# A minibinder against a YokE-like PH domain

The target is the YokE-like PH domain-containing protein from Kurthia zopfii.

Target sequence: MGSMQDAERAILLEFPQEELLQQTLYDLHMNDHTTNVFKSETMFALTNLHLYICTIEDEKTVIESFPFNEIQAVFRRTRILSGEEIIFFTDQGRQSLSHIEEGCPISFMHAVQQKLGRSFSSPA

Starting binder sequence: MKKREEEKERRKKVLKEMIDFIIELLGELEKAEKNGSEKADAFQNQQIAFIFPKPYASGKVSSMIEILQAALEDNEEELEALEKQ

The predicted pose of the binder on its target:
Amino acid sequence: MGSMQDAERAILLEFPQEELLQQTLYDLHMNDHTTNVFKSETMFALTNLHLYICTIEDEKTVIESFPFNEIQAVFRRTRILSGEEIIFFTDQGRQSLSHIEEGCPISFMHAVQQKLGRSFSSPA
Amino acid sequence: MKKREEEKERRKKVLKEMIDFIIELLGELEKAEKNGSEKADAFQNQQIAFIFPKPYASGKVSSMIEILQAALEDNEEELEALEKQ
Repeated sequence: MGSMQDAERAILLEFPQEELLQQTLYDLHMNDHTTNVFKSETMFALTNLHLYICTIEDEKTVIESFPFNEIQAVFRRTRILSGEEIIFFTDQGRQSLSHIEEGCPISFMHAVQQKLGRSFSSPA
Repeated sequence: MKKREEEKERRKKVLKEMIDFIIELLGELEKAEKNGSEKADAFQNQQIAFIFPKPYASGKVSSMIEILQAALEDNEEELEALEKQ
């Protein structure tokens, strides 16, 4: 649990003034290369002003922020074997989570819709 | 000048990635539609959602396929225009 709290803390330290954290998704990917397991952690954090993305690999932390007007499209796809996938296309490229361990992707998507507008989903 | 060229190249890269992904989604939706029914993997169909801040297609668009096709056409037009510059 320290790694998720570390990602959240890093994001909270990046907030200018009155920015408010509203929802998070935490992704943990265990990448097994022969003799070693690499852990890649990513948090998407939605605030009242930005999408923040914190990535932790090999104890290095990188935080990126995207104002909502830099988000071109968002997709959510549920795969039977791999679970929920969330994909953002921003002005900087594709940002995705595919091994979500914490948070609710459906609720996160709804919160994003409130910031961006139009949303479409397949009917039941 | 250099900043503008870097922004253009980045935009082209994002457009290509979005175009490829939309084509993939359309293929998945068309395959599900062709298989028809509840025996086709309806679970997989119910679990696609998307948000485009830019309005695509007319206000009477009712299907995901039509909206994705409109987004695809718009992105392809923008990419083509950038490549002509």

Nothing here is measured, since every structure and every effect on binding is a computed prediction.

## The binder's strand and the target's aromatic patch

The first candidate carries I51V, in the binder's strand. Ile51 pairs its backbone with the target's Val74 and packs against Val74, Met109, Val112, Gln113, Leu116 and Ser119. With I51V, predicted binding holds steady. Valine keeps the backbone pairing, though its packing shrinks to Gln113 and Leu116. Both residues are β-branched and suit a strand, which may matter more than filling the pocket. The starting design remains the incumbent.

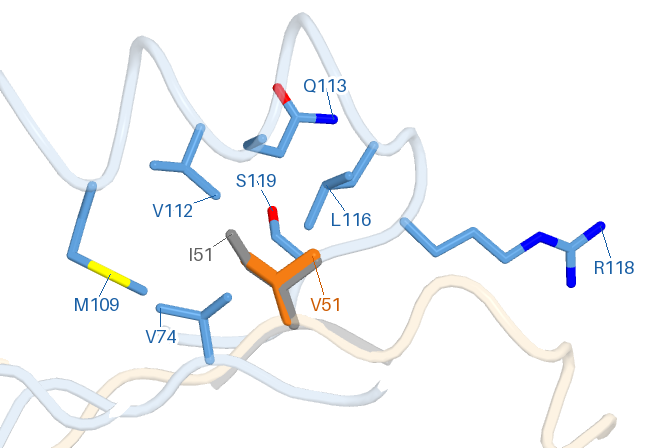
I51V near target Val74, Met109, Val112, Gln113 and Leu116, with the old side chain gray, the new one orange and the target's residues blue. Each close-up shows one of several predicted models, with close polar atoms joined by dashes; the text counts only contacts that most of the models share.

F50W enlarges the neighboring strand residue. The binder's Phe50 rests on the target's Phe75 and Phe120 and shares a backbone hydrogen bond with Phe120. F50W in the binder likely makes it far poorer than the incumbent. Tryptophan still touches Phe75 but loses both links to Phe120. The larger ring probably cannot fit while the backbones stay close enough to pair.

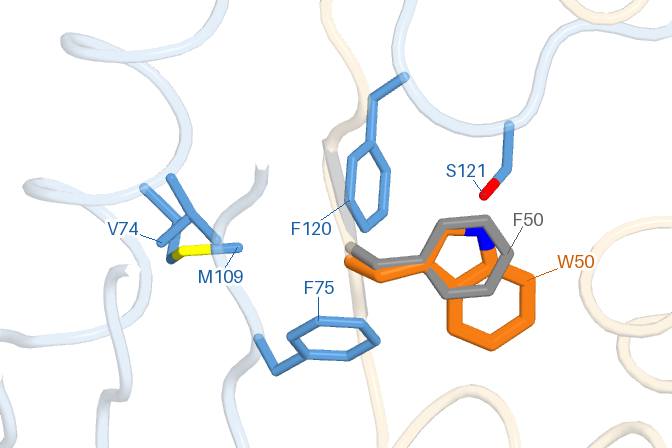
F50W with target Val74, Phe75, Phe120 and Ser121.

F21L alters the binder's first helix, where Phe21 lies against the target's Phe75, Arg77, Ile87 and Phe89. Where F21L is made, the binder's predicted affinity is preserved. Leucine gives up Arg77 but retains the hydrophobic partners, and the binder's Val14 and Ile22 now reach target Phe89 and Phe75, respectively. This position appears to need nonpolar bulk more than an aromatic ring. With no clear gain, the incumbent stays.

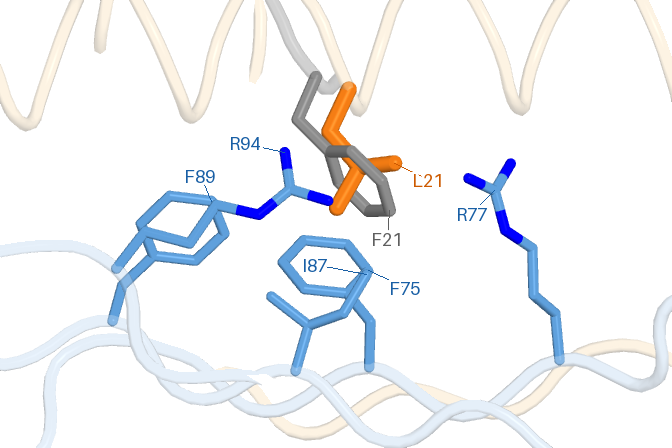
F21L with target Phe75, Arg77, Ile87 and Phe89.

## The binder's loops and first helix

S58A removes a hydroxyl from the loop that follows the binder's strand. Ser58 has no steady contact with the target. There is reason to expect that S58A makes binding stronger. Alanine makes no steady contact either, but the binder's Phe50 gains packing and a backbone hydrogen bond with target Ser121, and its Phe52 pairs with the backbone of target Arg118. The effect seems indirect, perhaps a loop shape that seats the strand better. This candidate becomes the incumbent, and S58A is carried forward.

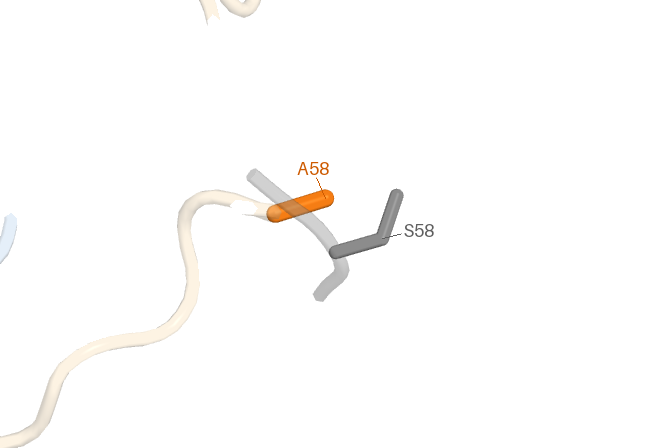
S58A, with no target residue close enough to be drawn.

G36K adds a long, charged side chain to the loop after the binder's first helix, where Gly36 makes no lasting contact with the target. The prediction for G36K is a worse binder. Lysine finds no partner, while hydrogen bonds disappear between binder Gln46 and target Arg76 and between binder Phe50 and target Ser121. Glycine can adopt backbone angles that strain other residues, so replacing it may disturb the turn and the segment beyond.

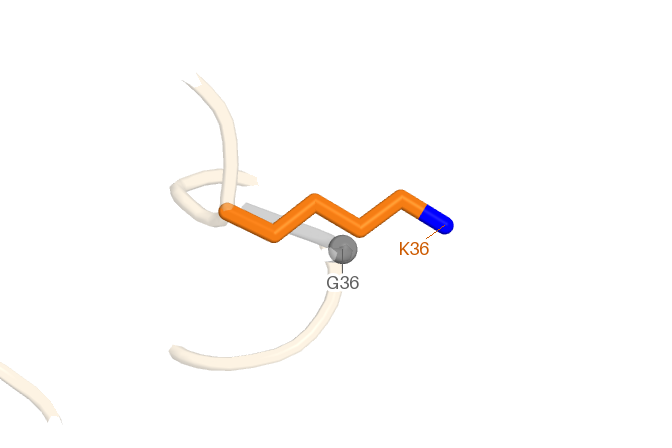
G36K, with the old binder laid onto the new pose and no target residue near enough to show.

V14I adds a carbon in the binder's first helix. Val14 only grazes the target's Gln72 and the stretch from Phe89 to Gly93. With V14I, modelled binding is about the same. Isoleucine settles against target Asp91 and Gly93, but binder Met18 loses target Gln72 and binder Phe21 loses target Phe89. The gains and losses plausibly cancel, and the mutation is not kept.

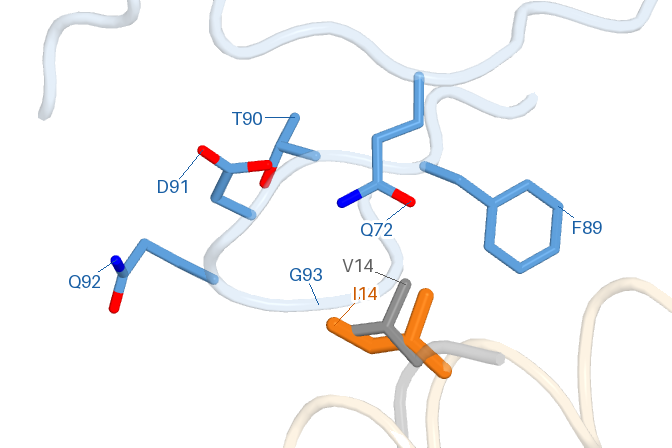
V14I with target Gln72, Phe89, Asp91, Gln92 and Gly93.

G59N changes the binder's loop right beside Ala58. Gly59 has no steady partner on the target. G59N in the binder is likely much poorer than the incumbent. Asparagine also stays clear of the target, and the backbone hydrogen bond from binder Ala57 to target Ser119 is lost. That alone hardly explains so large a drop, though the loop may depend on glycine's small size or flexibility.

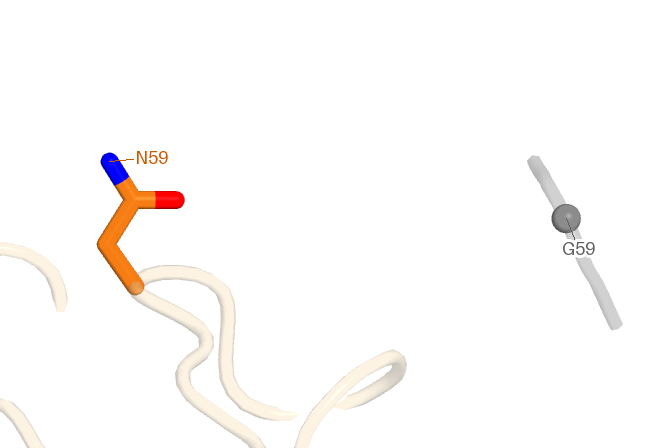
G59N, with the old binder overlaid on the new pose and no target residue within drawing range.

L25F puts a ring in the binder's first helix, where Leu25 packs against the target's Phe75. Where L25F is made, computed affinity falls sharply. Phenylalanine touches both Phe75 and Arg77, yet the binder's strand suffers: Ala49 stops packing on target Arg76, and Phe50 and Phe52 lose their backbone bonds to target Ser121 and Arg118. The ring probably acts as a wedge, gaining local contact at the expense of strand pairing.

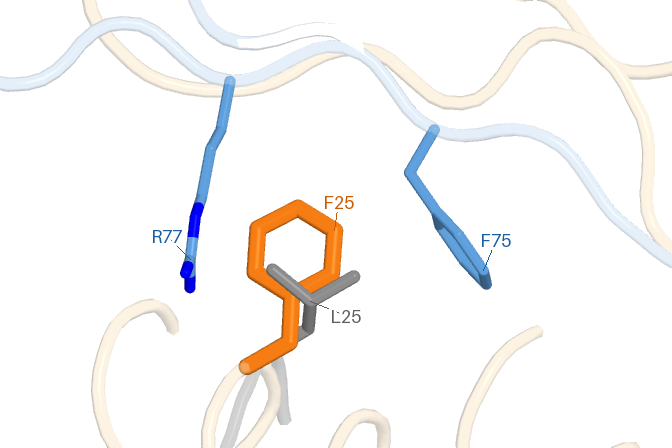
L25F with target Phe75 and Arg77.

M18I replaces a flexible side chain with a β-branched one on the same binder helix. Met18 lies against the target's Gln72 and Phe89. There is reason to expect that M18I makes binding much weaker. Isoleucine keeps Phe89 and trades Gln72 for Ala73. Nearby helix residues pick up contacts, but binder Arg10 leaves target Gln92, and binder Phe50 loses its packing on target Phe120 and a hydrogen bond to Ser121. Branching close to the backbone may force the helix to sit differently.

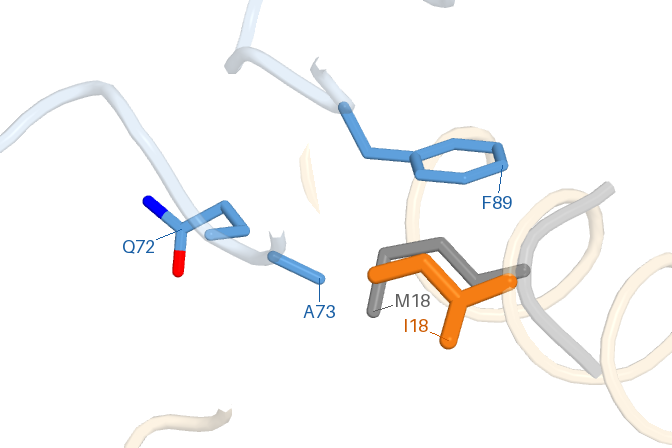
M18I with target Gln72, Ala73 and Phe89.

E24K reverses a charge on the binder's first helix, where Glu24 forms a salt bridge with the target's Arg77. For E24K, the forecast is a far worse binder. Lysine makes no steady contact, and binder Gln46 and Phe50 lose hydrogen bonds to target Arg76 and Ser121. With the target's Arg77 and Arg79 both nearby, the mutation probably turns attraction into repulsion.

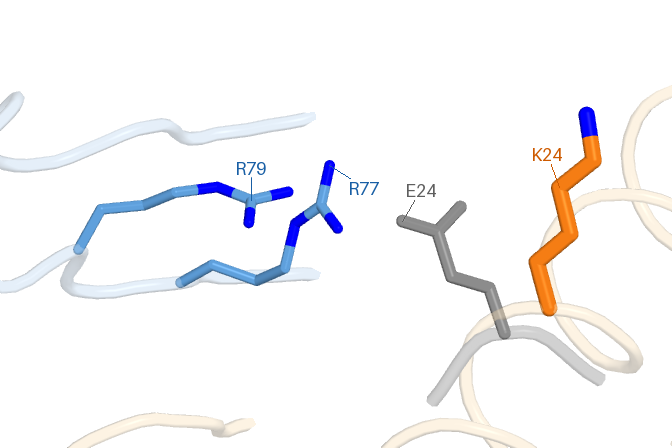
E24K with target Arg77 and Arg79.

L25Y returns to the binder's Leu25 and its contact with target Phe75. With L25Y, predicted binding weakens greatly. Tyrosine reaches Phe75 and Arg77, as phenylalanine does, but the whole pose shifts. Binder Leu68 comes to rest on target Phe75, while binder Gln47 and Phe50 lose their backbone pairing with target Thr78 and Ser121. Since both aromatic replacements fare badly, the likely problem is the ring's bulk rather than the hydroxyl.

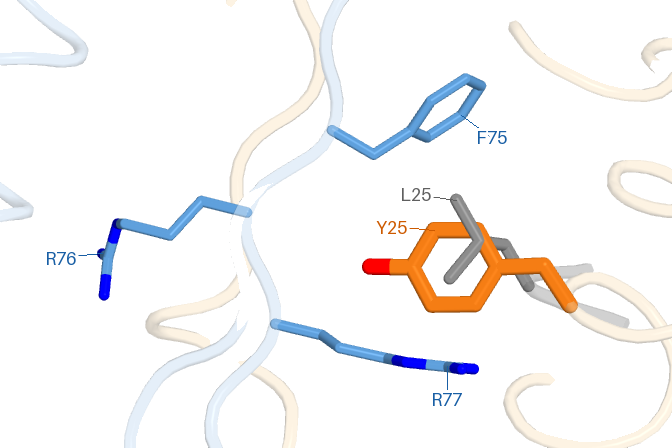
L25Y with target Phe75, Arg76 and Arg77.

## The strand and the outer contacts

A49S adds a hydroxyl to the binder's strand. Ala49 pairs with the backbone of the target's Arg76 and also packs against that residue. A49S in the binder is likely on par with the incumbent. Serine keeps the pairing and exchanges the packing for a hydrogen bond to Arg76, while binder Phe52 and Ala57 lose backbone bonds to target Arg118 and Ser119. A small polar residue seems to fit without any net benefit, so alanine stays.

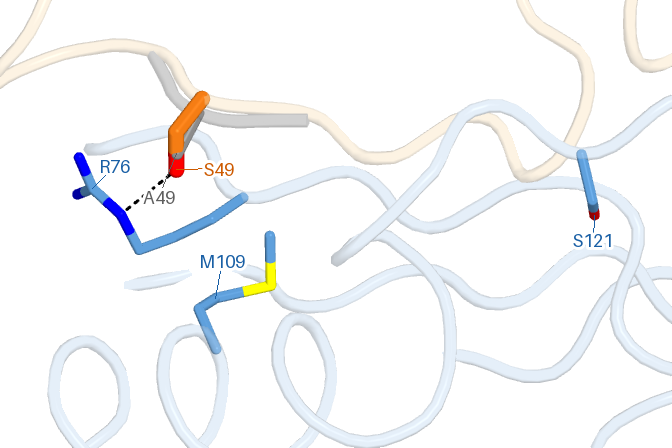
A49S with target Arg76, Met109 and Ser121.

R10E swaps a positive charge for a negative one early in the binder's first helix, where Arg10 leans on the target's Gln92. Where R10E is made, expected affinity drops steeply. Glutamate holds no steady contact, and the backbone bonds from binder Phe50 and Phe52 to target Ser121, Arg118 and Ser119 are lost. Repulsion from the target's nearby Asp91 could unsettle the helix, although the contacts do not show how this would spread to the strand.

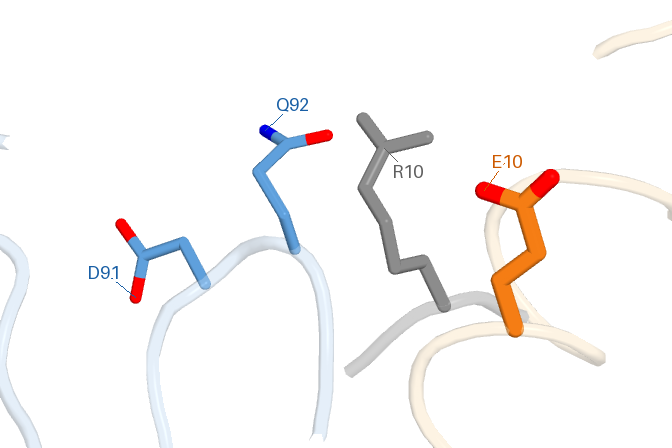
R10E with target Asp91 and Gln92.

P53F changes the residue just past the binder's strand. In the incumbent, Pro53 packs against the target's Gln72. There is reason to expect that P53F makes binding far weaker. No reliable pose emerges, so new contacts cannot be described. Proline may fix the backbone as it leaves the strand, and a phenyl ring may be too large for the space, but both explanations are conjecture.

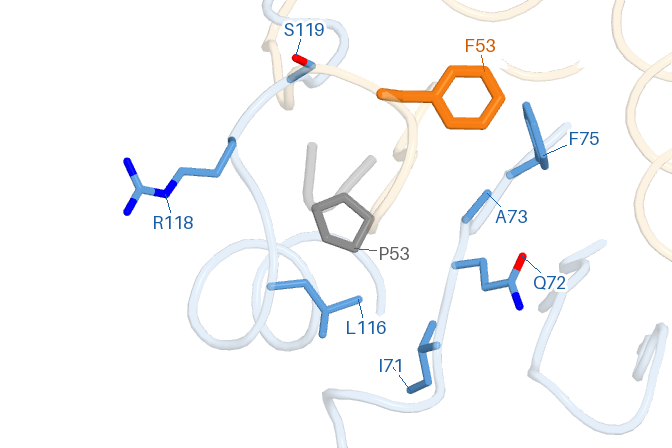
The P53F variant laid onto the earlier design's pose, with target Ile71, Gln72, Ala73 and Leu116.

E17D shortens an acidic side chain on the binder's first helix. Glu17 just brushes the target's Phe89 and Arg94. The prediction for E17D is essentially no change in binding. Aspartate packs on Phe89 and forms a salt bridge with Arg94. An exposed ion pair often gains little over contact with water, and aspartate suits a helix less well than glutamate, either of which could explain the even result. The incumbent is unchanged.

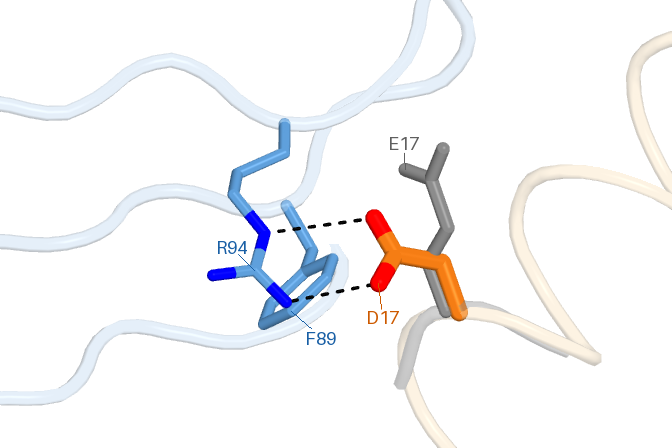
E17D with target Phe89 and Arg94.

## The strand, the adjoining loop and the third helix

F52H places a smaller, polar ring in the binder's strand. Phe52 packs against the target's Ala73, Phe75 and Ser119, and its backbone bonds to Arg118 and Ser119. With F52H, computed binding weakens severely. The pose moves, and histidine packs and pairs with target Gln72 instead. Binder Phe50 now pairs with target Val74, while binder Gln47 and Ala49 lose their backbone partners, target Thr78 and Arg76. The strand has changed register, which suggests that the nonpolar ring helps hold its alignment.

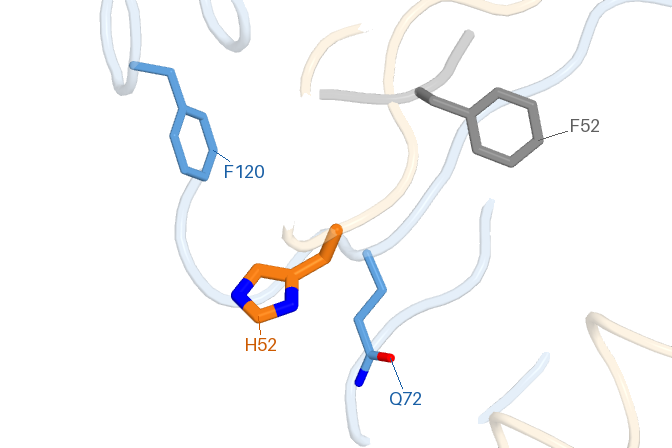
F52H with target Gln72 and Phe120, the old binder laid onto the new pose.

P55T alters the loop after the binder's strand, where Pro55 sits lightly against the target's Arg118 and Ser119. P55T in the binder likely leaves it far poorer than the incumbent. Threonine has no steady contact, binder Phe50 loses its packing on target Phe120 and its pairing with Ser121, and binder Gln46 loses its bond to target Arg76. Because the proline touches so little, its value probably lies in stiffening the loop.

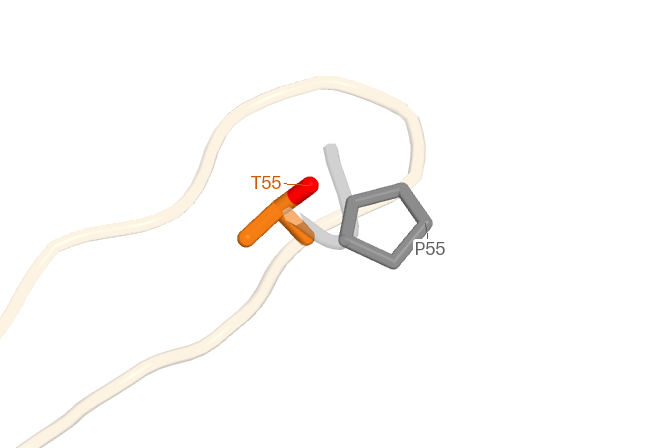
P55T, with the old binder superimposed on the new pose and no target residue close enough to appear.

M64P introduces proline into the binder's third helix, where Met64 packs against the target's Ser121. Where M64P is made, the binder's predicted affinity climbs. Proline still rests on Ser121, while hydrogen bonds from binder Arg11, Gln46 and Ala57 to target Gln72, Arg76 and Ser119 vanish. The contacts do not explain the gain. Proline usually disrupts helices but can suit their first turn, so a local backbone effect is possible. This candidate becomes the incumbent, carrying both S58A and M64P.

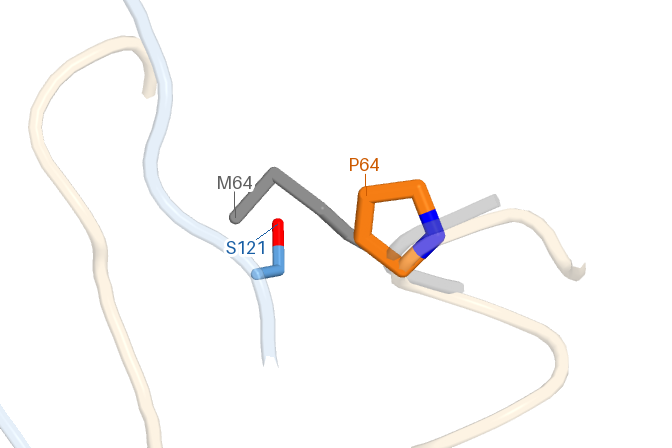
M64P with target Ser121.

F52N puts a small amide in the binder's strand. In the new incumbent, Phe52 packs on the target's Ala73 and Phe75 and pairs with the backbones of Arg118 and Ser119. There is reason to expect that F52N makes binding much weaker. The binder shifts, leaving asparagine only skimming target Gln72. Binder Gln47 turns from target Thr78 to Arg76, and binder Ala49 loses its pairing with Arg76. As with histidine, a polar side chain seems unable to anchor the strand against this hydrophobic surface, and the mutation is dropped.

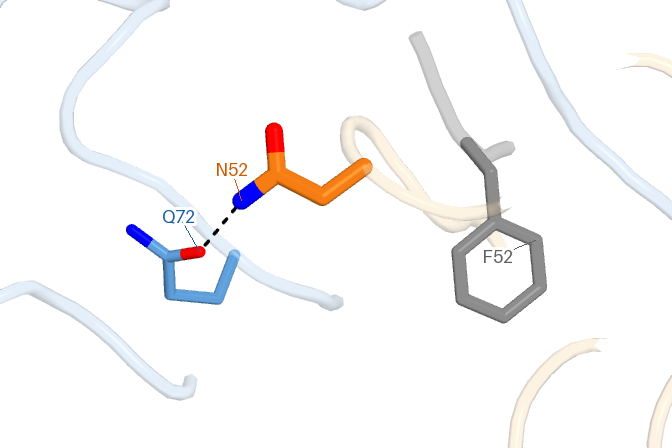
F52N with target Gln72, the old binder laid onto the new pose.

## What the target asks of a binder

The best design overall combines S58A and M64P. It is predicted to bind better than the starting design, and its interface is modelled with confidence.

Final binder sequence: MKKREEEKERRKKVLKEMIDFIIELLGELEKAEKNGSEKADAFQNQQIAFIFPKPYAAGKVSSPIEILQAALEDNEEELEALEKQ

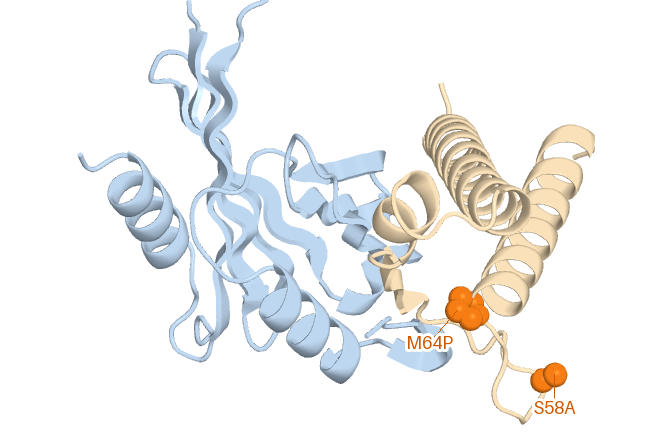
The final complex, with the target pale blue, the binder pale orange and the side chains that differ from the start as orange spheres.

The predictions favor a binder whose strand pairs with the target on both sides. Binder Gln47, Ala49 and Ile51 bond to the backbone of target Thr78, Arg76 and Val74, while binder Phe50 and Phe52 bond to target Ser121, Arg118 and Ser119. The favored side chains are phenylalanine at 50 and 52, both against target Phe75, a small residue at 49, and isoleucine or valine at 51. Tryptophan at 50 and polar residues at 52 are disfavored.

On the binder's first helix, the predictions favor hydrophobic residues sized to the surface around target Phe75, Ile87 and Phe89: methionine rather than isoleucine at 18, phenylalanine or leucine at 21, and leucine rather than an aromatic ring at 25. Binder Glu24 and the untested Glu28 face the target's Arg77 and Arg79 region, and binder Arg10 sits by target Gln92. Charge reversal at 10 or 24 is best avoided, whereas positions 14 and 17 accept conservative changes.

Residues that touch the target little or not at all also count. The predictions favor keeping the binder's Gly36, Gly59, Pro53 and Pro55, with alanine at 58 and proline at 64. Above all, they disfavor a new side-chain contact that comes at the cost of the strand's alignment.